User: What surface does this nanobody cover on its target, holo-[acyl-carrier-protein] synthase from Alphaproteobacteria?

Target: MIIGIGHDICDQRRISRLFDRFGQRFVGRVYTADEQAELASRSNKAAYLAGRFAVKEAVYKALASADQTGMQWQHAQTLSTASGAPALTLSGACLAGLKNVCPTGFSPHLHLSISDEPPYSSAFVVFSALASEQVRQLPPT

Starting binder: DVQLVESGGGLVQPGGSLRLSCAASESFVGKYEMAWYRQGPGEQRELVAVILSRNLALYADSVKGRFTISRDNAKNMVYLLMSNLRPEDTAVYYCNRDYEDPWGQGTQVTVSS

Computed backbone of the complex, before any changes:
């Protein structure tokens, strides 16, 4: 069952202005150390930063039914897998919020899609819950 | 259309303080990131402070420790508390969502002995 949905559209030009003006003060407060390390190898820094910013905002929106006290930007981390697909990981108050909205006896699952169409990046986040005690018989797709 | 009205500027001596206010015509201050820009004579507008969602504030190095950005979402207001003002802070100050039209007229801050 779906337990949260969030989306966000981020203007890459806005992110570029923040990065150009504030540099490490911006990046160090919003992005995790691992995201910052990944940024260092990217040629299109604005698209990278805007995409991950949109994910962080989409996660916050997807957890609107939780107690959002203490949820911070760095609690939603997105890194590239070996295939290049983005993988979302939650920590801190965001992870606690996701667990709180997930029904007892269920495990939360995170789904993420990022699109870049300059000058915009968008992120779509879905949180689902599956029964944690069983290998459920899912319909064939 | 959004209308932005800056106020609270004036003439002040070095070391003085001012509180700038920005009123928005639409209820969006709490929904979006808000910023203060300033423009000196013959210069481009420069970003001096921003307040992100969840009230994360960022400051230009030239104003850090002296300026404080804040907002009141219920009143749809953004503020800039400026302290220990210096002559180089002389500029027209503007608030804006993210460097997008429309701009207000701004409010003049003049720091002079």
């Amino acid at each position: 069952m779906i337990i949260g949905i969030g989306h966000d559209i981020c203007d890459q030009r806005r992110i570029s202005r923040l990065f150009d003006r504030f540099g490490q003060r911006f990046v160090g407060r919003v992005y995790t150390a691992d995201e910052q390390a990944e940024l260092a190898s990217r040629s299109n820094k604005a698209a990278y930063l805007a995409g991950r910013f949109a994910v962080k905002e989409a996660v916050y929106k997807a957890l609107a039914s939780a107690d959002q006290t203490g949820m911070q930007w760095q609690h939603a981390q997105t890194l590239s897998t070996a295939s290049g697909a983005p993988a979302l990981t939650l920590s801190g108050a965001c992870l606690a919020g996701l667990k709180n909205v997930c029904p007892t006896g269920f495990s939360p699952h995170l789904h993420l899609s990022i699109s870049d169409e300059p000058p915009y990046s968008s992120a779509f986040v879905v949180f689902s819950a599956l029964a944690s005690e069983q290998v459920r018989q899912l319909p064939p797709t | 259309d959004v209308q932005l009205v800056e106020s609270g500027g004036g003439l002040v001596q070095p070391g003085g303080s001012l509180r700038l206010s920005c009123a928005a015509s639409e209820s969006f201050v709490g929904k979006y990131e808000m910023a203060w820009y300033r423009q000196g004579p013959g210069e481009q507008r420069e970003l001096v402070a921003v307040i992100l969602s969840r009230n994360l504030a960022l400051y230009a190095d030239s104003v850090k420790g002296r300026f404080t950005i804040s907002r009141d979402n219920a009143k749809n207001m953004v503020y800039l508390l400026m302290s220990n003002l210096r002559p180089e802070d002389t500029a027209v100050y503007y608030c804006n969502r993210d460097y997008e039209d429309p701009w207000g007229q701004g409010t003049q801050v003049t720091v002079s002995s």

Advisor: It covers a mostly helical surface, where the target's Arg14, Arg17, Arg21, Arg25 and Arg29 accompany the acidic Glu57 and hydrophobic residues such as Leu18, Phe22, Phe26 and Trp73. Numbering runs sequentially along each chain, without an antibody scheme. All structures and binding effects here are computed rather than measured.

User: In the binder's CDR2 loop, Arg54 forms a salt bridge with target Glu57 and rests against Tyr60 and Trp73. What happens to binding with leucine in place of Arg54?

Advisor: Predicted binding gets weaker, so the starting sequence remains the working design. Leucine touches target Tyr60, Met71 and Gln72, and binder Ser53 gains a backbone hydrogen bond to target Trp73. That apparently does not make up for losing arginine's salt bridge and Trp73 packing.

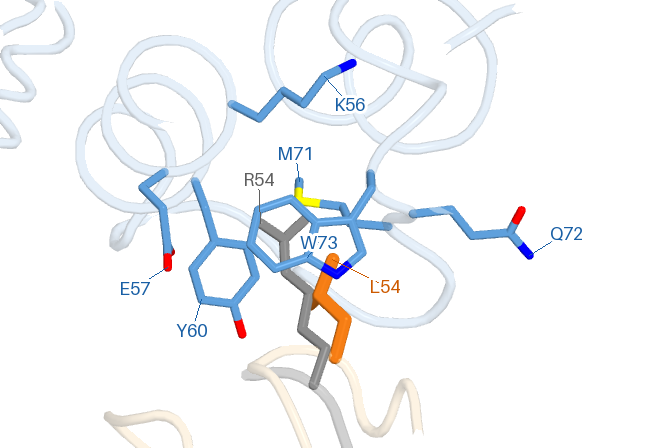
Leucine (orange) in place of binder Arg54 (gray), with target residues including Glu57, Tyr60 and Trp73 in blue. In every panel, a dashed line is a polar contact in that particular model; only those that persist from model to model count as bonds in the text.

User: Binder Ser53 hydrogen-bonds to target Glu57 and touches Trp73, while Tyr99 in CDR3 lies against target Arg17. Would a variant with arginine in place of Ser53 and glutamate in place of Tyr99 be preferred?

Advisor: Yes, it is predicted to bind better and becomes the working design. Arg53 forms salt bridges with target Asp8 and Glu57, despite nearing the positive Arg14 and Lys61. Glu99 pairs with target Arg21, which loses its bridge to binder Glu46. The new charge pairing probably helps, though neither replacement can be credited alone.

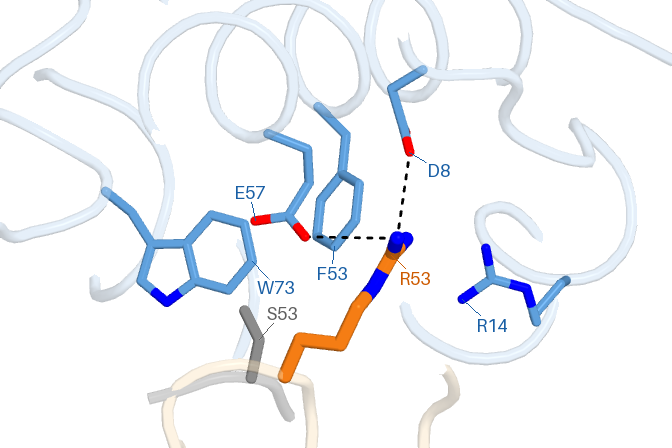
Arginine in place of Ser53, with target Asp8, Arg14, Glu57 and Trp73.

User: Val29 in CDR1 has no lasting contact with the target. Does isoleucine in place of Val29 strengthen or weaken the complex?

Advisor: It does neither in the prediction, so valine stays. Isoleucine also makes no lasting contact, which probably explains the result, although binder Arg53 stops touching target Trp73.

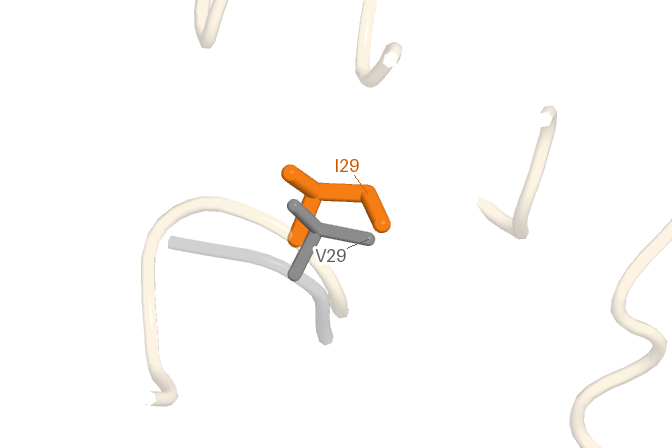
Isoleucine in place of Val29, with no target residue close enough to draw.

User: Glu33 in CDR1 forms a salt bridge with target Arg14, as binder Arg53 does with target Asp8 and Glu57. Could lysine in place of Glu33 and valine in place of Arg53 weaken the interaction?

Advisor: Yes, they are expected to weaken it greatly, and neither is kept. Lys33 only grazes target Arg14 and Leu18, and Val53 hardly reaches target Glu57. Binder Asp98 picks up a bridge to target Arg14, but the lost charge pairs probably outweigh it. Each replacement's share is unknown.

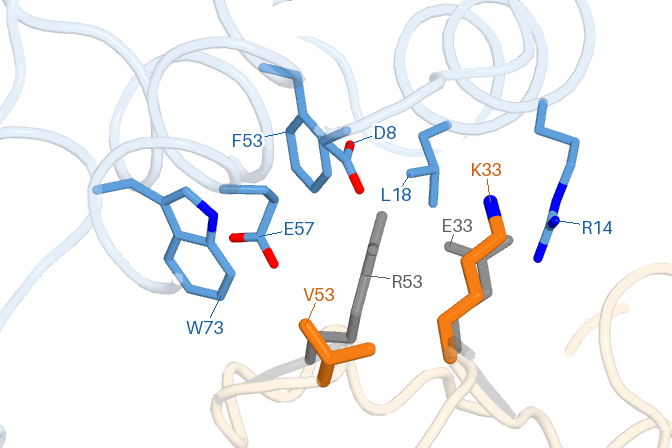
Lysine in place of Glu33 and valine in place of Arg53, with target Asp8, Arg14, Leu18 and Glu57.

User: Binder Glu33 and Glu99 pair with target Arg14 and Arg21, respectively. Would one anticipate poorer binding with threonine in place of Glu33 and aspartate in place of Glu99?

Advisor: No, comparable binding is expected, and the working design stands. Neither shorter side chain holds a contact. However, binder Asp98 bridges to target Arg14 and binder Leu52 meets target Phe53, which may compensate.

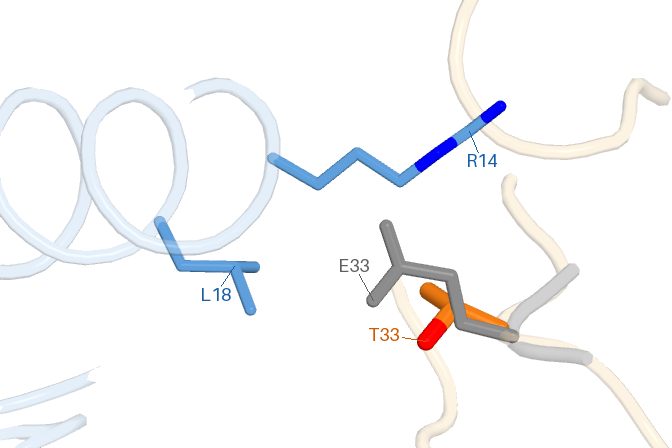
Threonine in place of Glu33, with target Arg14 and Leu18.

User: In CDR2, Leu56 touches target Arg29, and Leu58 sits against target Phe22 and Phe26. How does a variant with aspartate in place of Leu56 and phenylalanine in place of Leu58 compare in affinity?

Advisor: Its predicted affinity closely matches the working design's, so it is not adopted. Asp56 forms a salt bridge with target Arg29 and a hydrogen bond with Trp73, while Phe58 spreads across target Phe22, Arg25, Phe26 and Arg29. Losses elsewhere, including binder Arg54's bridge to target Glu57, may cancel those gains.

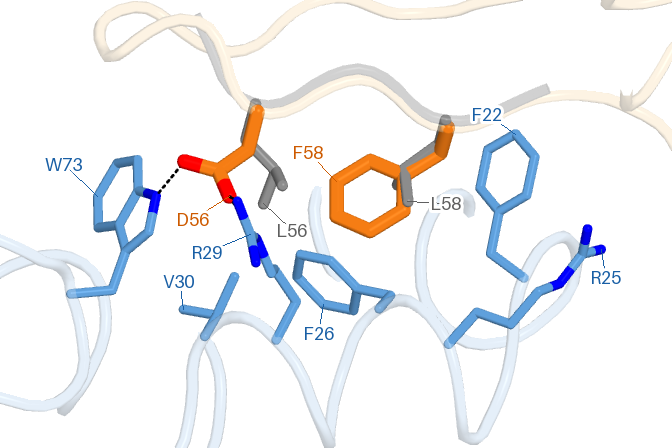
Aspartate in place of Leu56 and phenylalanine in place of Leu58, with target Phe22, Phe26, Arg29 and Trp73.

User: Val50 in CDR2 touches target Leu18 and Phe22, and binder Leu58 touches target Phe22 and Phe26. What happens with leucine in place of Val50 and threonine in place of Leu58?

Advisor: Modelled binding gets much weaker, and both are dropped. Leu50 retains only target Leu18, Thr58 merely brushes target Arg25, and binder Tyr59 loses its backbone hydrogen bond to that arginine. Reduced packing against the two phenylalanines is the likely cost.

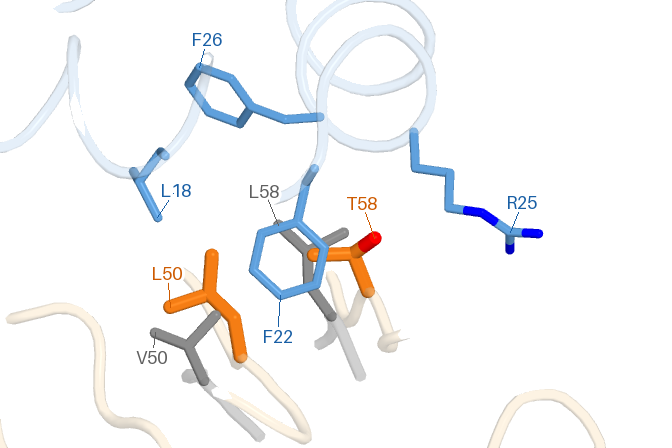
Leucine in place of Val50 and threonine in place of Leu58, with target Leu18, Phe22, Arg25 and Phe26.

User: Binder Leu56 still rests on target Arg29, and Leu58 on those phenylalanines. Would tyrosine in place of Leu56 and threonine in place of Leu58 be preferred?

Advisor: No, the working design is predicted to bind far better and stays. Tyr56 touches target Arg29 and Trp73, while Thr58 keeps target Phe22 but misses Phe26. Both variants with this small, polar residue at 58 fare badly, suggesting a need for hydrophobic bulk, though neither isolates the replacement.

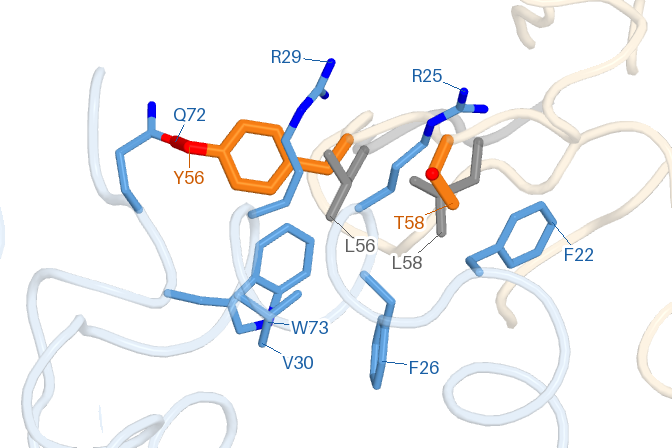
Tyrosine in place of Leu56 and threonine in place of Leu58, with target Phe22, Phe26, Arg29 and Trp73.

User: Binder Glu33 lies against target Arg14 in a salt bridge. Does glutamine in place of Glu33 strengthen or weaken the complex?

Advisor: It strengthens the modelled complex and joins the working design. Gln33 hydrogen-bonds to target Arg14 and touches both it and Leu18. A neutral amide may be easier to bury beside a hydrophobic residue than a carboxylate, while remaining long enough to engage the arginine.

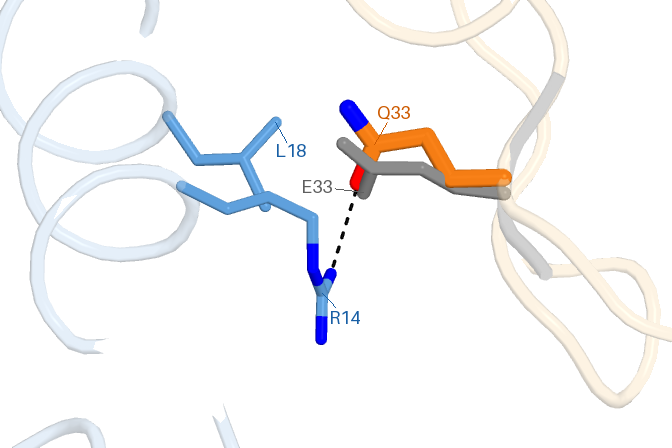
Glutamine in place of Glu33, with target Arg14 and Leu18.

User: Binder Arg54 pairs with target Glu57 and leans on Tyr60 and Trp73. Could tyrosine in place of Arg54 weaken the interaction?

Advisor: That is unlikely; it is predicted to strengthen it and is carried forward. Tyr54 gives up the salt bridge but contacts target Tyr60, Met71, Gln72 and Trp73, while binder Arg53 gains packing and a backbone hydrogen bond with Trp73. The flat ring seems to suit this partly aromatic patch, reaching the tryptophan that leucine misses.

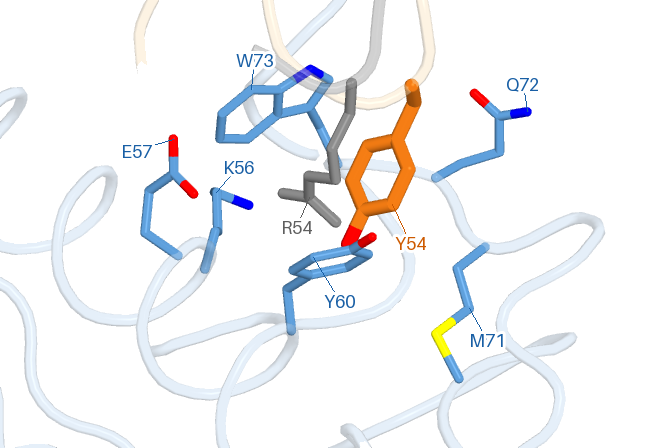
Tyrosine in place of Arg54, with target Tyr60, Met71, Gln72 and Trp73.

User: Leu52 in CDR2 now nestles against target Phe26 and Trp73. Would one anticipate poorer binding with tyrosine in place of Leu52?

Advisor: Yes, much weaker binding is expected, so leucine stays. Tyr52 contacts target Leu18 and Phe53 instead, while binder Val50 and Arg53 lose their packing against target Leu18 and Glu57, respectively. The ring is probably too large to fit without disturbing its neighbours.

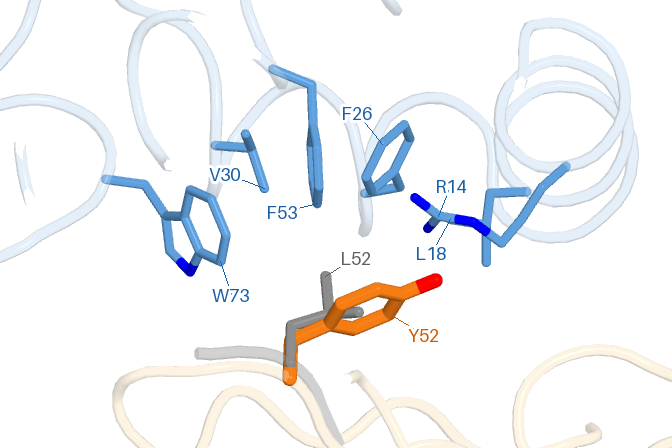
Tyrosine in place of Leu52, with target Leu18, Phe26, Phe53 and Trp73.

User: Binder Gln33 hydrogen-bonds to target Arg14, and binder Glu99 now only skims target Arg17. How does a variant with glutamate in place of Gln33 and tyrosine in place of Glu99 compare?

Advisor: It falls short of the working design in predicted affinity and is set aside. Glu33 restores the salt bridge to target Arg14, and Tyr99 scarcely reaches target Arg17. Given glutamine's earlier advantage on its own, position 33 is the likelier cause.

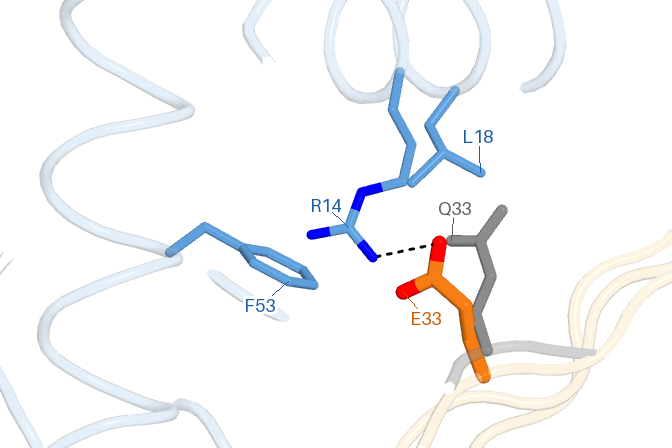
Glutamate in place of Gln33, with target Arg14, Leu18 and Phe53.

User: Binder Tyr54 covers target Tyr60, Met71, Gln72 and Trp73, while Asp98 in CDR3 touches target Arg14 and pairs with Arg17. What happens with lysine in place of Tyr54 and glutamate in place of Asp98?

Advisor: Computed binding gets much weaker, so neither is kept. Lys54 loses target Trp73, and Glu98 loses the bridge to target Arg17 despite keeping its charge. Either loss could matter, and this variant cannot separate them.

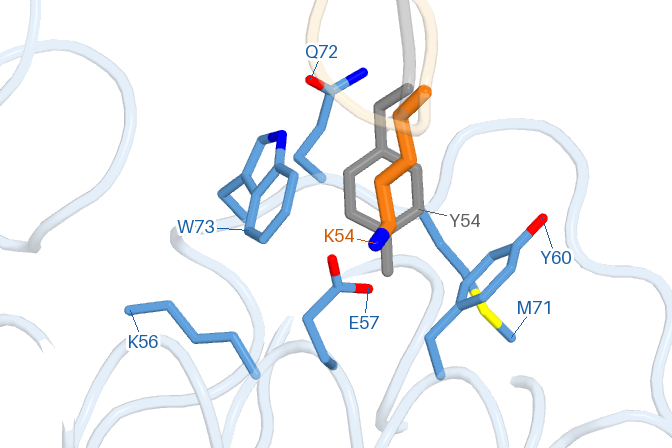
Lysine in place of Tyr54, with target Tyr60, Met71, Gln72 and Trp73.

User: With binder Tyr54 on that same patch, would tryptophan in place of Tyr54 be preferred?

Advisor: No, the working design is predicted to bind better, so tyrosine remains. Trp54 keeps the same partners and adds a hydrogen bond to the backbone of target Met71. The contacts do not explain the decline.

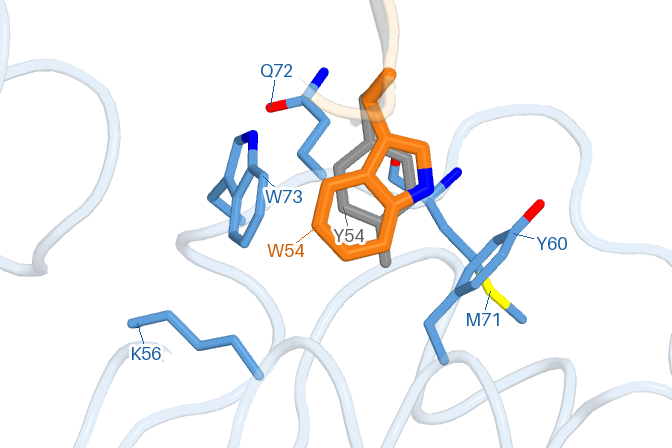
Tryptophan in place of Tyr54, with target Tyr60, Met71, Gln72 and Trp73.

User: Binder Leu52 touches target Phe26 and Trp73. Does aspartate in place of Leu52 strengthen or weaken the complex?

Advisor: It greatly weakens the modelled complex and is dropped. Asp52 hydrogen-bonds to target Trp73 but leaves Phe26, and binder Gln33, Val50 and Arg53 each lose some packing. Burying a charge among hydrophobic residues probably costs more than the hydrogen bond returns.

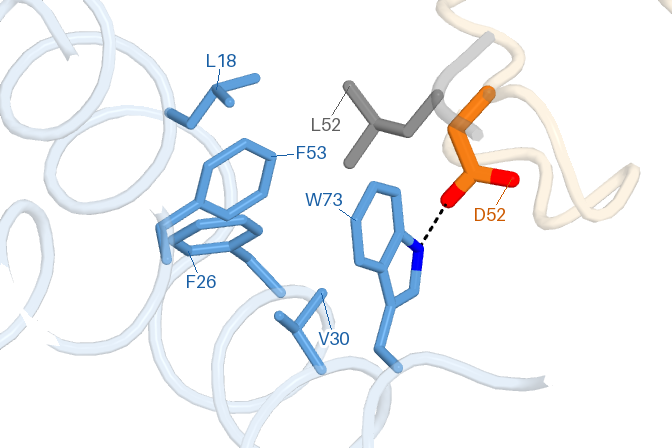
Aspartate in place of Leu52, with target Leu18, Phe26 and Trp73.

User: Starting again from leucine against target Phe26 and Trp73, could isoleucine in place of Leu52 weaken the interaction?

Advisor: That is unlikely; predicted binding stays similar, and leucine is retained. Ile52 keeps target Trp73 and trades Phe26 for Phe53, suggesting that size and hydrophobicity matter more here than the exact branching.

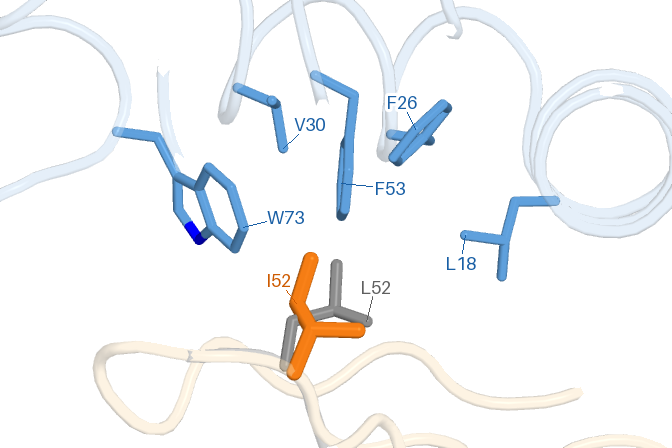
Isoleucine in place of Leu52, with target Phe26, Phe53 and Trp73.

User: Which design comes out best overall?

Advisor: The best carries glutamine in place of Glu33, arginine in place of Ser53, tyrosine in place of Arg54 and glutamate in place of Tyr99. It is predicted to bind far better than the starting design, and its interface is modelled with confidence.

Final binder: DVQLVESGGGLVQPGGSLRLSCAASESFVGKYQMAWYRQGPGEQRELVAVILRYNLALYADSVKGRFTISRDNAKNMVYLLMSNLRPEDTAVYYCNRDEEDPWGQGTQVTVSS

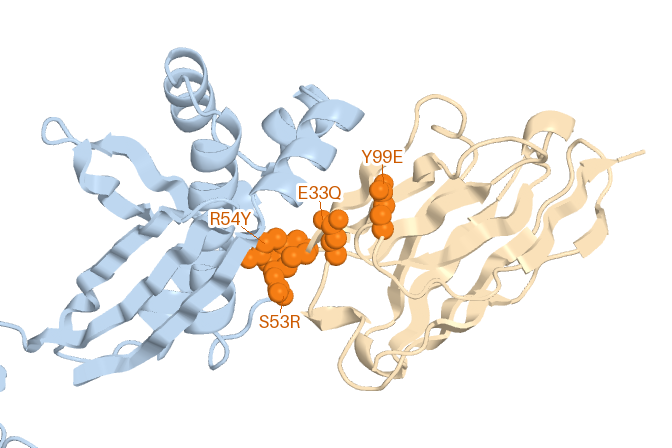
The whole final complex, with the target pale blue, the binder pale orange and side chains that differ from the start as orange spheres.

User: What does this target want from a binder?

Advisor: The predictions favor an interface carried largely by CDR2. Binder Val50, Leu52 and Leu58 cover target Leu18, Phe22, Phe26 and Trp73, supported by framework Leu47. Position 52 suits a medium aliphatic side chain, either leucine or isoleucine, and 58 appears to need hydrophobic bulk. Tyrosine is the favored residue at 54, and arginine at 53 complements target Glu57, though its evidence comes only from paired replacements.

Toward the target's arginines, the predictions favor a neutral hydrogen-bonding glutamine at binder position 33, facing Arg14, and probably aspartate at 98, facing Arg17. Binder Glu99 ends with little contact, so its contribution is uncertain.

They argue against tyrosine or aspartate at 52, leucine or tryptophan at 54 and, less directly, lysine at 54 and threonine at 58. An extra salt bridge or hydrogen bond is no guarantee of better predicted binding, even on this arginine-rich surface, especially when it costs hydrophobic packing.